# Fitting a helical minibinder to a Corynebacterium 5'-nucleotidase

An arginine sits among other basic residues on a helix of our target, a 5'-nucleotidase from Corynebacterium. Its side chain offers both a long stem for packing and a charged tip for polar bonds.

Target sequence: MGVSVLLIDVDGTIVNSYPGIRASFIHALETIGYPIPSEERLRKVPGPQIYDTLIDLGLPPEDAKHGLQAFRKHYRRHGWHNAALFEGWPELLRTLREEGFTLCTATSKNQDLAAQTLEHLGVGDAFDFIGGADVDAGRQGKAAVIDHVLRTLNIDPTQQRALMIGDRSHDTEGAAEFDIPTILVQWGHGEEAEWNAAYDYAGDISTLEEKIHAFFK

Starting binder, 70 residues: MSELKEFMFELVEEAYELTGDEELAEAAEEIAEHHSSFTFFNFFDENLDEEAFDYLFNKYSEFLDILGIF

The two are predicted to dock like this:
């Protein structure tokens, strides 16, 4: 009879970061004088490292480094808040909180930036804890972030039911280190092989809600 | 102390050299000691002119490349 705990990824799960990433990537290319690729190619920019993406577009390493610098600066100043919630999250988060769930994030995004982003989008107050990466604390990668969340909230997953919600295999693998199962959402950046390897998956917010409730029954 | 944290202290020294502003440098040092690099650069963005900010941020970006951090 423990508290129901959700650990929720941010980018690709709660937050559609494509508009901001697109804007900062276009800015980077314009800054270094390179042509803007098609919208179809731009939609594939989120996920992979920006440097690698620039190399794949054919930029020499020095130009890719300058593009990355321009991307980082623009994203930090502007791109981070040019984002939107995926459909249905404000109501789902409200419902789960009213039902007594402990809600926290577990994101590979910098923790301060994640908190700032979620506050900007109006859902910052929905979470009991916003957990994210902190390079200065040596916290990088999904498992390290999940460990941080569990310790901060004094959650023992062997005594309390916990469920990870994410969009990629890294979410599944990171949560598995703590014997926490993962439901992957299909609207993010994942592929069918990743979905099939998770505990479960969901194609829309109402299916996700049903499966969350089924897990905690 | 991480290499990133040591580098942030170097940037505090450079910020002082660029501005001559001891109060700014003391505040930045406090932030470097106790907060993330994200908060540190928010402080610089709010308190330095664009040229000084760009200079320091570009050095930070190059340092991240050396460490293999996105």
């Amino acid at each position: 009879m423990g508290v129901s705990v959700l650990l929720i990824d941010v980018d690709g799960t709660i937050v559609n970061s494509y508009p901001g990433i697109r804007a900062s990537f276009i800015h980077a290319l314009e800054t270094i004088g390179y042509p803007i690729p098609s919208e179809e190619r731009l939609r594939k920019v989120p996920g992979p490292q920006i440097y690698d993406t620039l190399i794949d577009l054919g930029l020499p390493p020095e130009d890719a480094k300058h593009g990355l610098q321009a991307f980082r600066k623009h994203y930090r100043r502007h791109g981070w808040h040019n984002a939107a919630l995926f459909e249905g999250w404000p109501e789902l988060l409200r419902t789960l909180r009213e039902e007594g769930f402990t809600l926290c994030t577990a994101t590979s995004k910098n923790q301060d930036l994640a908190a700032q982003t979620l506050e900007h989008l109006g859902v910052g107050d929905a979470f009991d804890f916003i957990g994210g990466a902190d390079v200065d604390a040596g916290r990088q990668g999904k498992a390290a972030v999940i460990d941080h969340v569990l310790r901060t909230l004094n959650i023992d997953p062997t005594q309390q039911r916990a469920l990870m919600i994410g969009d990629r295999s890294h979410d599944t693998e990171g949560a598995a280190e703590f014997d926490i199962p993962t439901i992957l959402v299909q609207w993010g950046h994942g592929e069918e092989a990743e979905w099939n390897a998770a505990y479960d998956y969901a194609g829309d917010i109402s299916t996700l809600e049903e499966k969350i409730h089924a897990f905690f029954k | 102390m991480s290499e990133l944290k040591e580098f942030m202290f170097e940037l505090v020294e450079e910020a002082y050299e660029l501005t001559g502003d001891e109060e700014l440098a003391e505040a930045a040092e406090e932030i470097a000691e106790h907060h993330s690099s994200f908060t540190f650069f928010n402080f610089f963005d709010e308190n330095l002119d664009e040229e000084a900010f760009d200079y320091l941020f570009n050095k930070y970006s190059e340092f991240l490349d050396i460490l293999g951090i996105f």

That arginine is the target's Arg76. All structures and binding effects here are computed, so experiments might tell a different story. Each variant applies its changes to the running best binder, initially the starting design.

## 1. Position 64

Leucine 64, in the binder's fourth helix, changes to isoleucine. The starting design has no reliable placement on the target, so we cannot say what the leucine touches. Predicted binding is reduced. Isoleucine branches nearer the backbone and generally suits helices less well, which may contribute, but its contacts are equally uncertain.

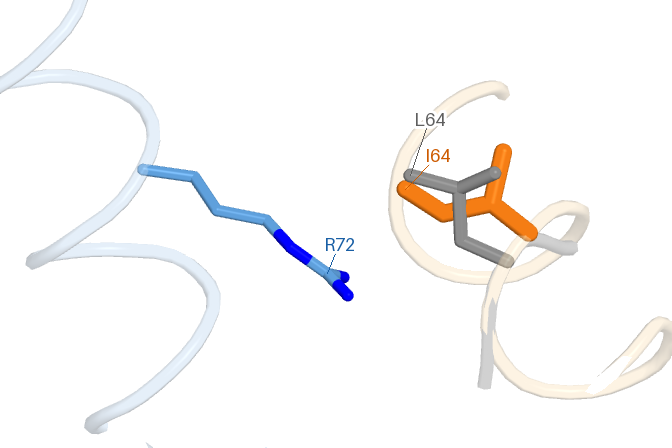
Leucine 64 to isoleucine near target Arg72, with the old side chain gray, the new one orange and target residues blue. Throughout, dashed lines are the polar contacts of just the one model drawn; the description keeps to bonds found in a majority of the models.

## 2. Position 50

Glutamate 50, in the same helix and without known partners, changes to isoleucine. The result is a predicted loss. A charge gives way to hydrocarbon, but the binder's position stays too uncertain to supply a cause.

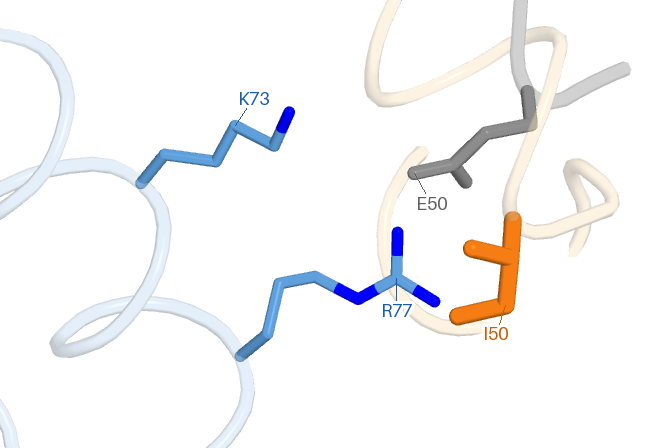
Glutamate 50 to isoleucine, with target Lys73 and Arg77.

## 3. Position 41

In the third helix, phenylalanine 41, whose contacts are undefined, changes to tyrosine. Predicted binding is essentially unchanged. The added hydroxyl does not settle the binder onto the target, and the phenylalanine stays.

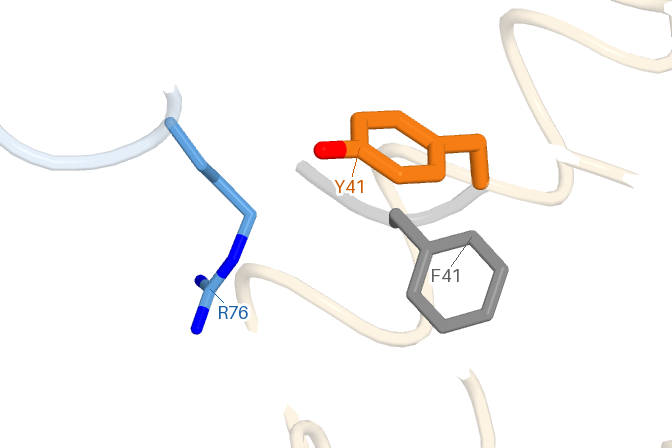
Phenylalanine 41 to tyrosine, with target Arg76.

## 4. Positions 39, 45, 54 and 57

This variant changes threonine 39 to lysine and aspartate 45 to alanine in the third helix, plus aspartate 54 to glutamate and phenylalanine 57 to tyrosine in the fourth. None has an assignable partner. The predicted effect is negative. With the docking still unresolved, no single change can be blamed.

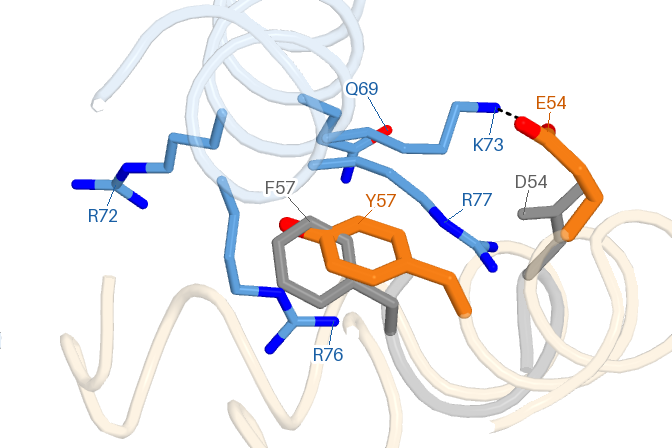
Phenylalanine 57 to tyrosine and aspartate 54 to glutamate, with target Gln69, Arg72, Lys73, Arg76 and Arg77.

## 5. Positions 38, 42, 61 and 65

Across the same helices, again without defined contacts, we have phenylalanine 38 to glutamine, asparagine 42 to glutamate, serine 61 to threonine and aspartate 65 to tryptophan. The combination is predicted to weaken binding. No trustworthy interface emerges to explain why.

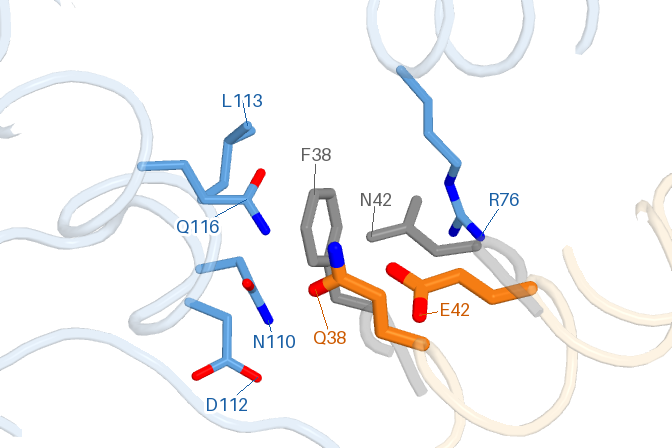
Phenylalanine 38 to glutamine and asparagine 42 to glutamate, with target Arg76, Asp112, Leu113 and Gln116.

## 6. Position 38

Phenylalanine 38, its partners unknown, changes to serine on its own. Predicted binding is reduced, and the placement remains uncertain. Both variants that replace this ring with a polar group fare worse, suggesting that its bulk is useful, although only this one isolates the position.

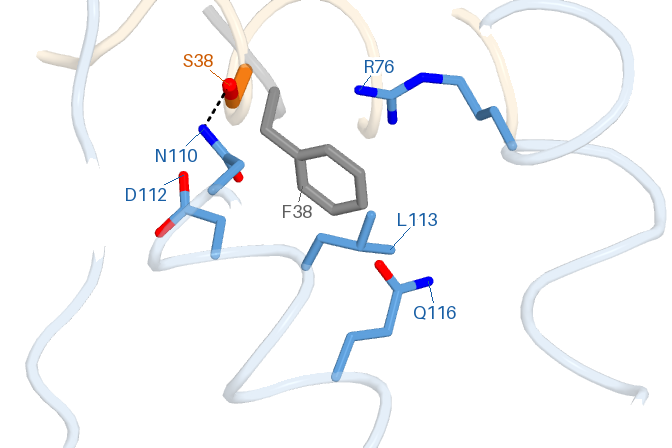
Phenylalanine 38 to serine, with target Arg76, Asp112, Leu113 and Gln116.

## 7. Positions 39, 50, 62 and 65

Threonine 39 to asparagine comes with three fourth-helix changes: glutamate 50 to valine, glutamate 62 to tyrosine and aspartate 65 to alanine. The original contacts are undefined. Together they give a predicted loss, with no dependable geometry to account for it.

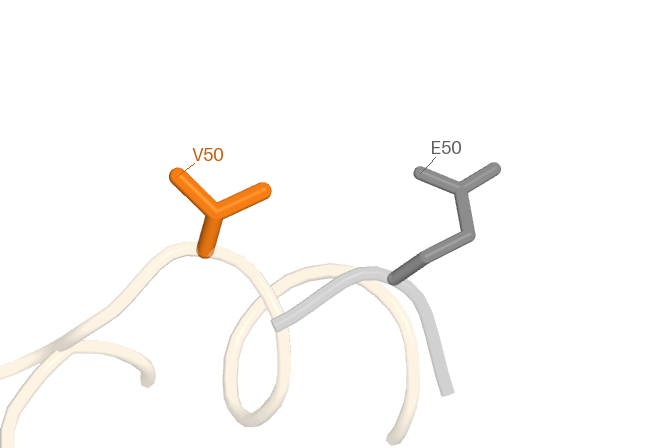
Glutamate 50 to valine, with the old binder laid onto the new pose and no target residue close enough to draw.

## 8. Position 58

Asparagine 58, another fourth-helix residue without established partners, changes to tryptophan. The predicted effect is negative. The large ring yields no convincing placement, so the cause is unclear, and the starting design remains the running best.

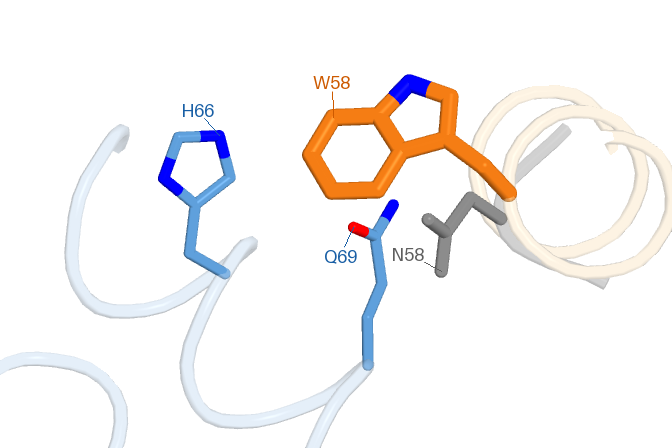
Asparagine 58 to tryptophan, with target His66 and Gln69.

## 9. Position 36

Serine 36, in the loop before the third helix and likewise without established partners, changes to threonine. Predicted binding is improved, and this becomes the running best.

The binder now has a defined position. Its Thr36 hydrogen-bonds to target Asn110 and Asp112, makes a backbone hydrogen bond to Asp112, and rests against both residues and target Asp134. Threonine keeps serine's hydroxyl and adds a methyl group, which plausibly supplies packing and steadies the loop.

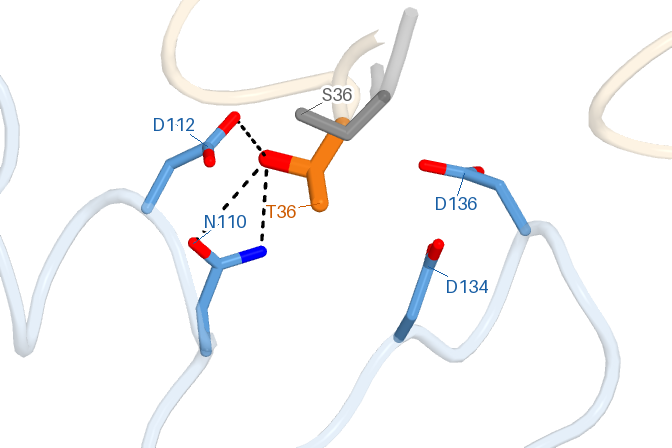
Serine 36 to threonine, with target Asn110, Asp112, Asp134 and Asp136.

## 10. Position 38

Phenylalanine 38, now seen lying against target Arg76, Asp112, Leu113 and Gln116, changes to tryptophan. Predicted binding is about the same, so the change is not kept.

The larger ring reaches target Tyr75 and Trp80, and the residue gains a hydrogen bond to Gln116 and a backbone one to Arg76. Meanwhile binder Thr36 loses its packing against target Asn110, so gains and losses may cancel.

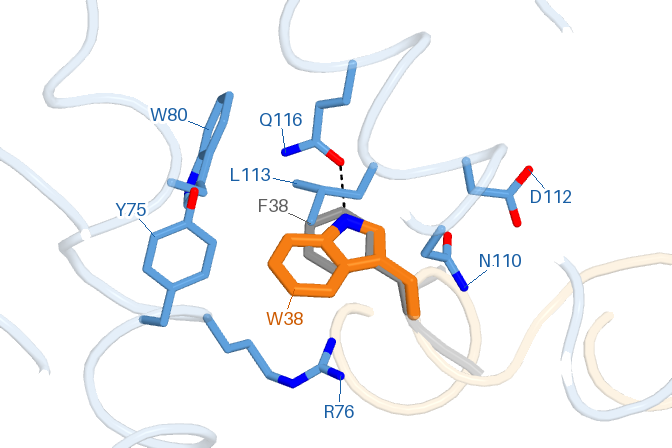
Phenylalanine 38 to tryptophan, with target Tyr75, Arg76, Trp80, Leu113 and Gln116.

## 11. Position 65

Aspartate 65, which leans on target Lys65 from the fourth helix, changes to asparagine. This brings a predicted gain and is carried forward.

The asparagine keeps that contact and hydrogen-bonds to target Arg72, as binder Ser61 now does too, although binder Thr36 loses its packing against target Asn110. Removing an acid beside basic residues might seem costly, but hydrogen-bond geometry may matter more than charge here.

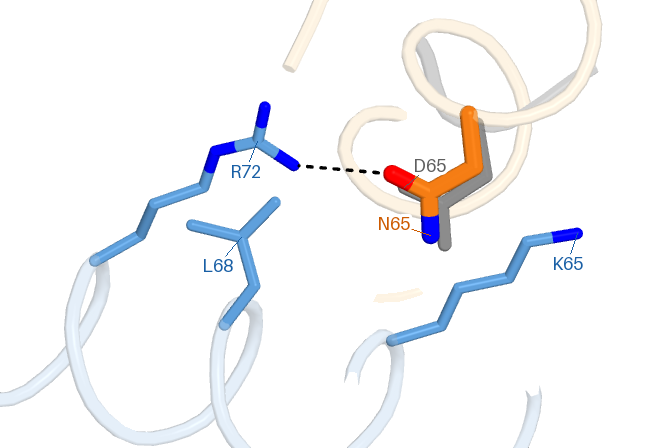
Aspartate 65 to asparagine, with target Lys65, Leu68 and Arg72.

## 12. Position 42

Asparagine 42, which hydrogen-bonds from the third helix to target Arg76, changes to threonine. Predicted binding is effectively unchanged, and the asparagine stays. Threonine bonds to the same arginine, suggesting that a hydroxyl can stand in for the amide.

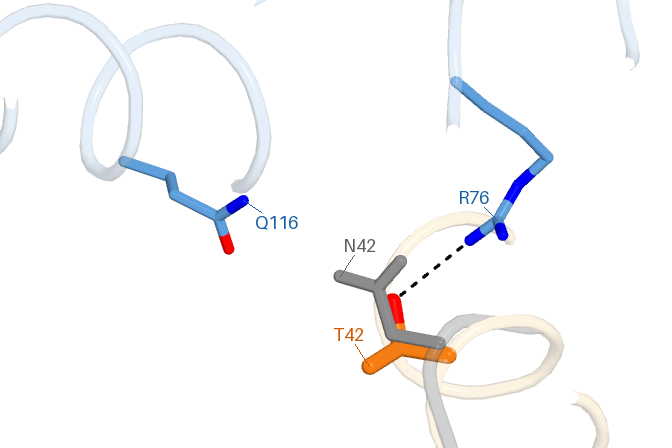
Asparagine 42 to threonine, with target Arg76 and Gln116.

## 13. Position 54

Aspartate 54, which forms a salt bridge from the fourth helix to target Lys73, changes to asparagine. This is predicted to weaken binding and is dropped.

A neutral hydrogen bond replaces the salt bridge, and binder Phe53 no longer lies against that lysine. Since aspartate and asparagine are nearly the same shape, the charge is probably what counts at this position.

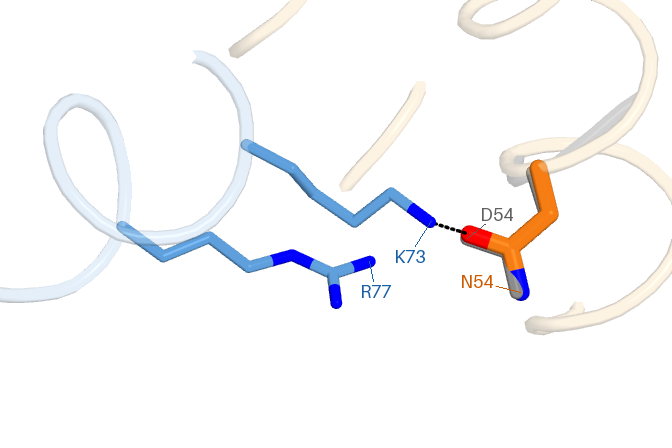
Aspartate 54 to asparagine, with target Lys73 and Arg77.

## 14. Position 38

Phenylalanine 38, still against target Arg76, Asp112, Leu113 and Gln116, changes to tryptophan, now in a binder carrying Asn65. The predicted effect is positive, giving a new running best.

Tryptophan keeps those neighbours, adds target Trp80, and again makes the hydrogen bond to Gln116 and the backbone bond to Arg76. These apparently outweigh two losses: the salt bridge from binder Asp45 to target Arg76, and the hydrogen bond from binder Ser61 to target Arg72. The same change is neutral in variant 10, so its value seems to depend on the rest of the binder.

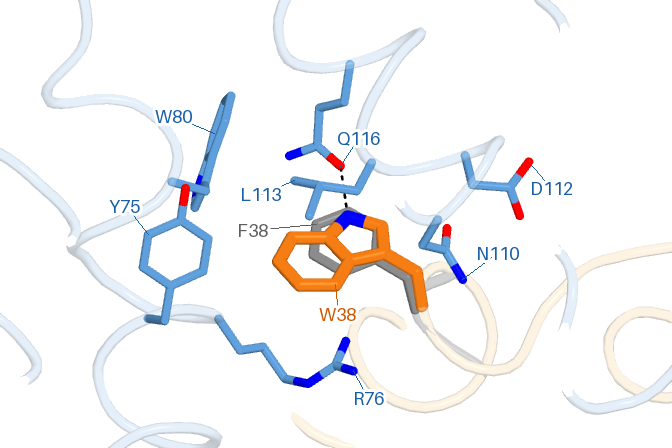
Phenylalanine 38 to tryptophan, with target Arg76, Trp80, Asp112, Leu113 and Gln116.

## 15. Positions 8, 38, 57 and 61

The changes are methionine 8 to lysine, tryptophan 38 to phenylalanine, phenylalanine 57 to aspartate and serine 61 to asparagine. Beforehand, the first-helix methionine touches target Asp136, and the tryptophan sits as just described. In the fourth helix, Phe57 covers target Arg72, Lys73 and Arg76, and Ser61 touches target Gln69. Predicted binding is improved, and all four changes are kept.

Binder Lys8 adds a salt bridge to target Asp136, while Asp57 and Asn61 hydrogen-bond to target Gln69 and Arg72 respectively. Phe38 gives up tryptophan's extra contacts, but binder Asn42 and Asp45 settle against target Arg76, restoring the Asp45 salt bridge. Hydrogen bonds from binder Asn42 to target Gln116 and from the binder's Ile69 backbone to target Arg72 disappear. Better charge matching may explain the gain, though no change can be credited individually.

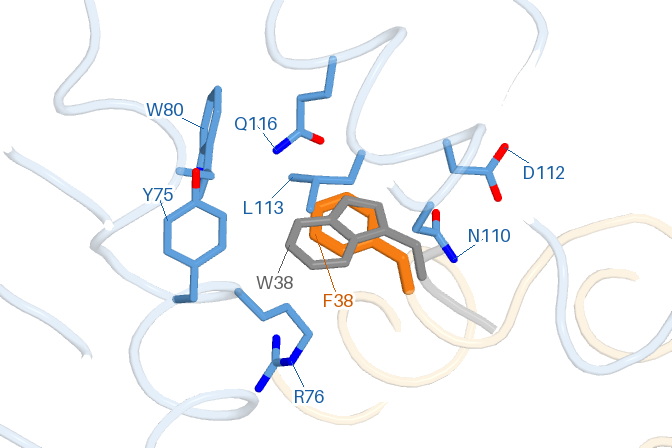
Tryptophan 38 to phenylalanine, with target Arg76, Trp80, Asp112, Leu113 and Gln116.

## 16. Positions 4, 19, 38 and 70

Here the changes are leucine 4 to alanine, threonine 19 to serine, phenylalanine 38 to tryptophan and phenylalanine 70 to isoleucine. In the first helix, Leu4 rests on target Val135 and Asp136, while Thr19 has no consistent partner on the target. Phe38 occupies its usual patch, and the terminal Phe70 lies against target Tyr51, Lys65 and Leu68. The outcome is a large predicted loss, and the variant is discarded.

Ala4 only grazes leucine's former partners, and Ile70 retains just target Leu68. Trp38 reaches target Tyr75 and Trp80 and hydrogen-bonds to Gln116. However, target Arg76 loses its packing with binder Phe41 and its salt bridge with binder Asp45, and target Lys73 loses binder Phe53. Shrinking hydrophobic contacts at both ends of the chain is a plausible cause, but it cannot be separated from the other changes.

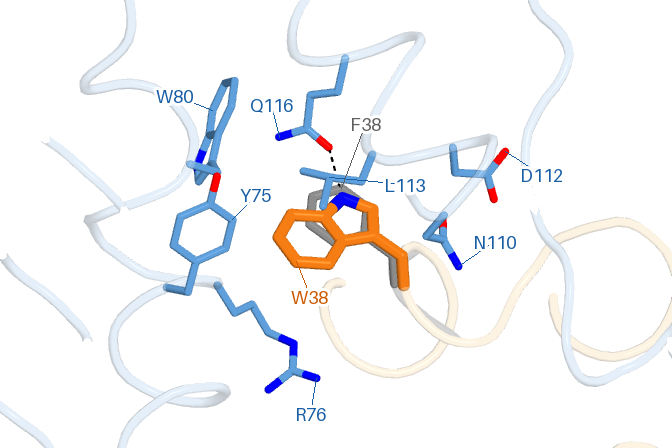
Phenylalanine 38 to tryptophan, with target Tyr75, Arg76, Trp80, Leu113 and Gln116.

## What the target wants from a binder

The overall best is variant 15, whose predicted binding is greatly improved over the start. It differs by Lys8, Thr36, Asp57, Asn61 and Asn65.

Its sequence: MSELKEFKFELVEEAYELTGDEELAEAAEEIAEHHTSFTFFNFFDENLDEEAFDYLDNKYNEFLNILGIF

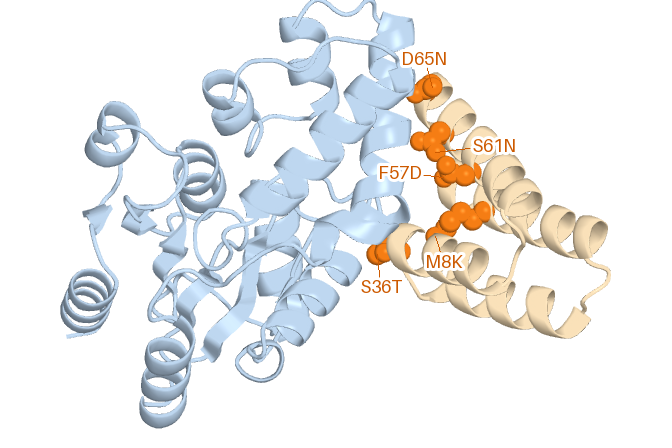
The whole final complex, with the target pale blue, the binder pale orange and side chains that differ from the start as orange spheres.

The predictions favor a binder that surrounds target Arg76, here with the rings of Phe38, Phe41 and Phe53, a hydrogen-bond acceptor at position 42 and an acid at 45. Binder position 38 appears to want an aromatic ring, with tryptophan helping only in some settings. Binder Asp45, Glu50 and Asp54 meet the charges of target Lys73, Arg76 and Arg77. Along the same target helix, Gln69 and Arg72 take hydrogen bonds from binder positions 57, 58 and 61, and asparagine is favored over aspartate at binder position 65.

Facing the target's acidic residues, the predictions favor threonine at binder position 36, the single change that first gives a defined interface. The best design also bonds Thr39 to target Asp112 and pairs Lys8 with target Asp136. The predictions argue against neutralizing binder Asp54, making Glu50 hydrophobic or reducing Phe38 to a small polar residue. Less certainly, they favor keeping large hydrophobic side chains at binder positions 4 and 70.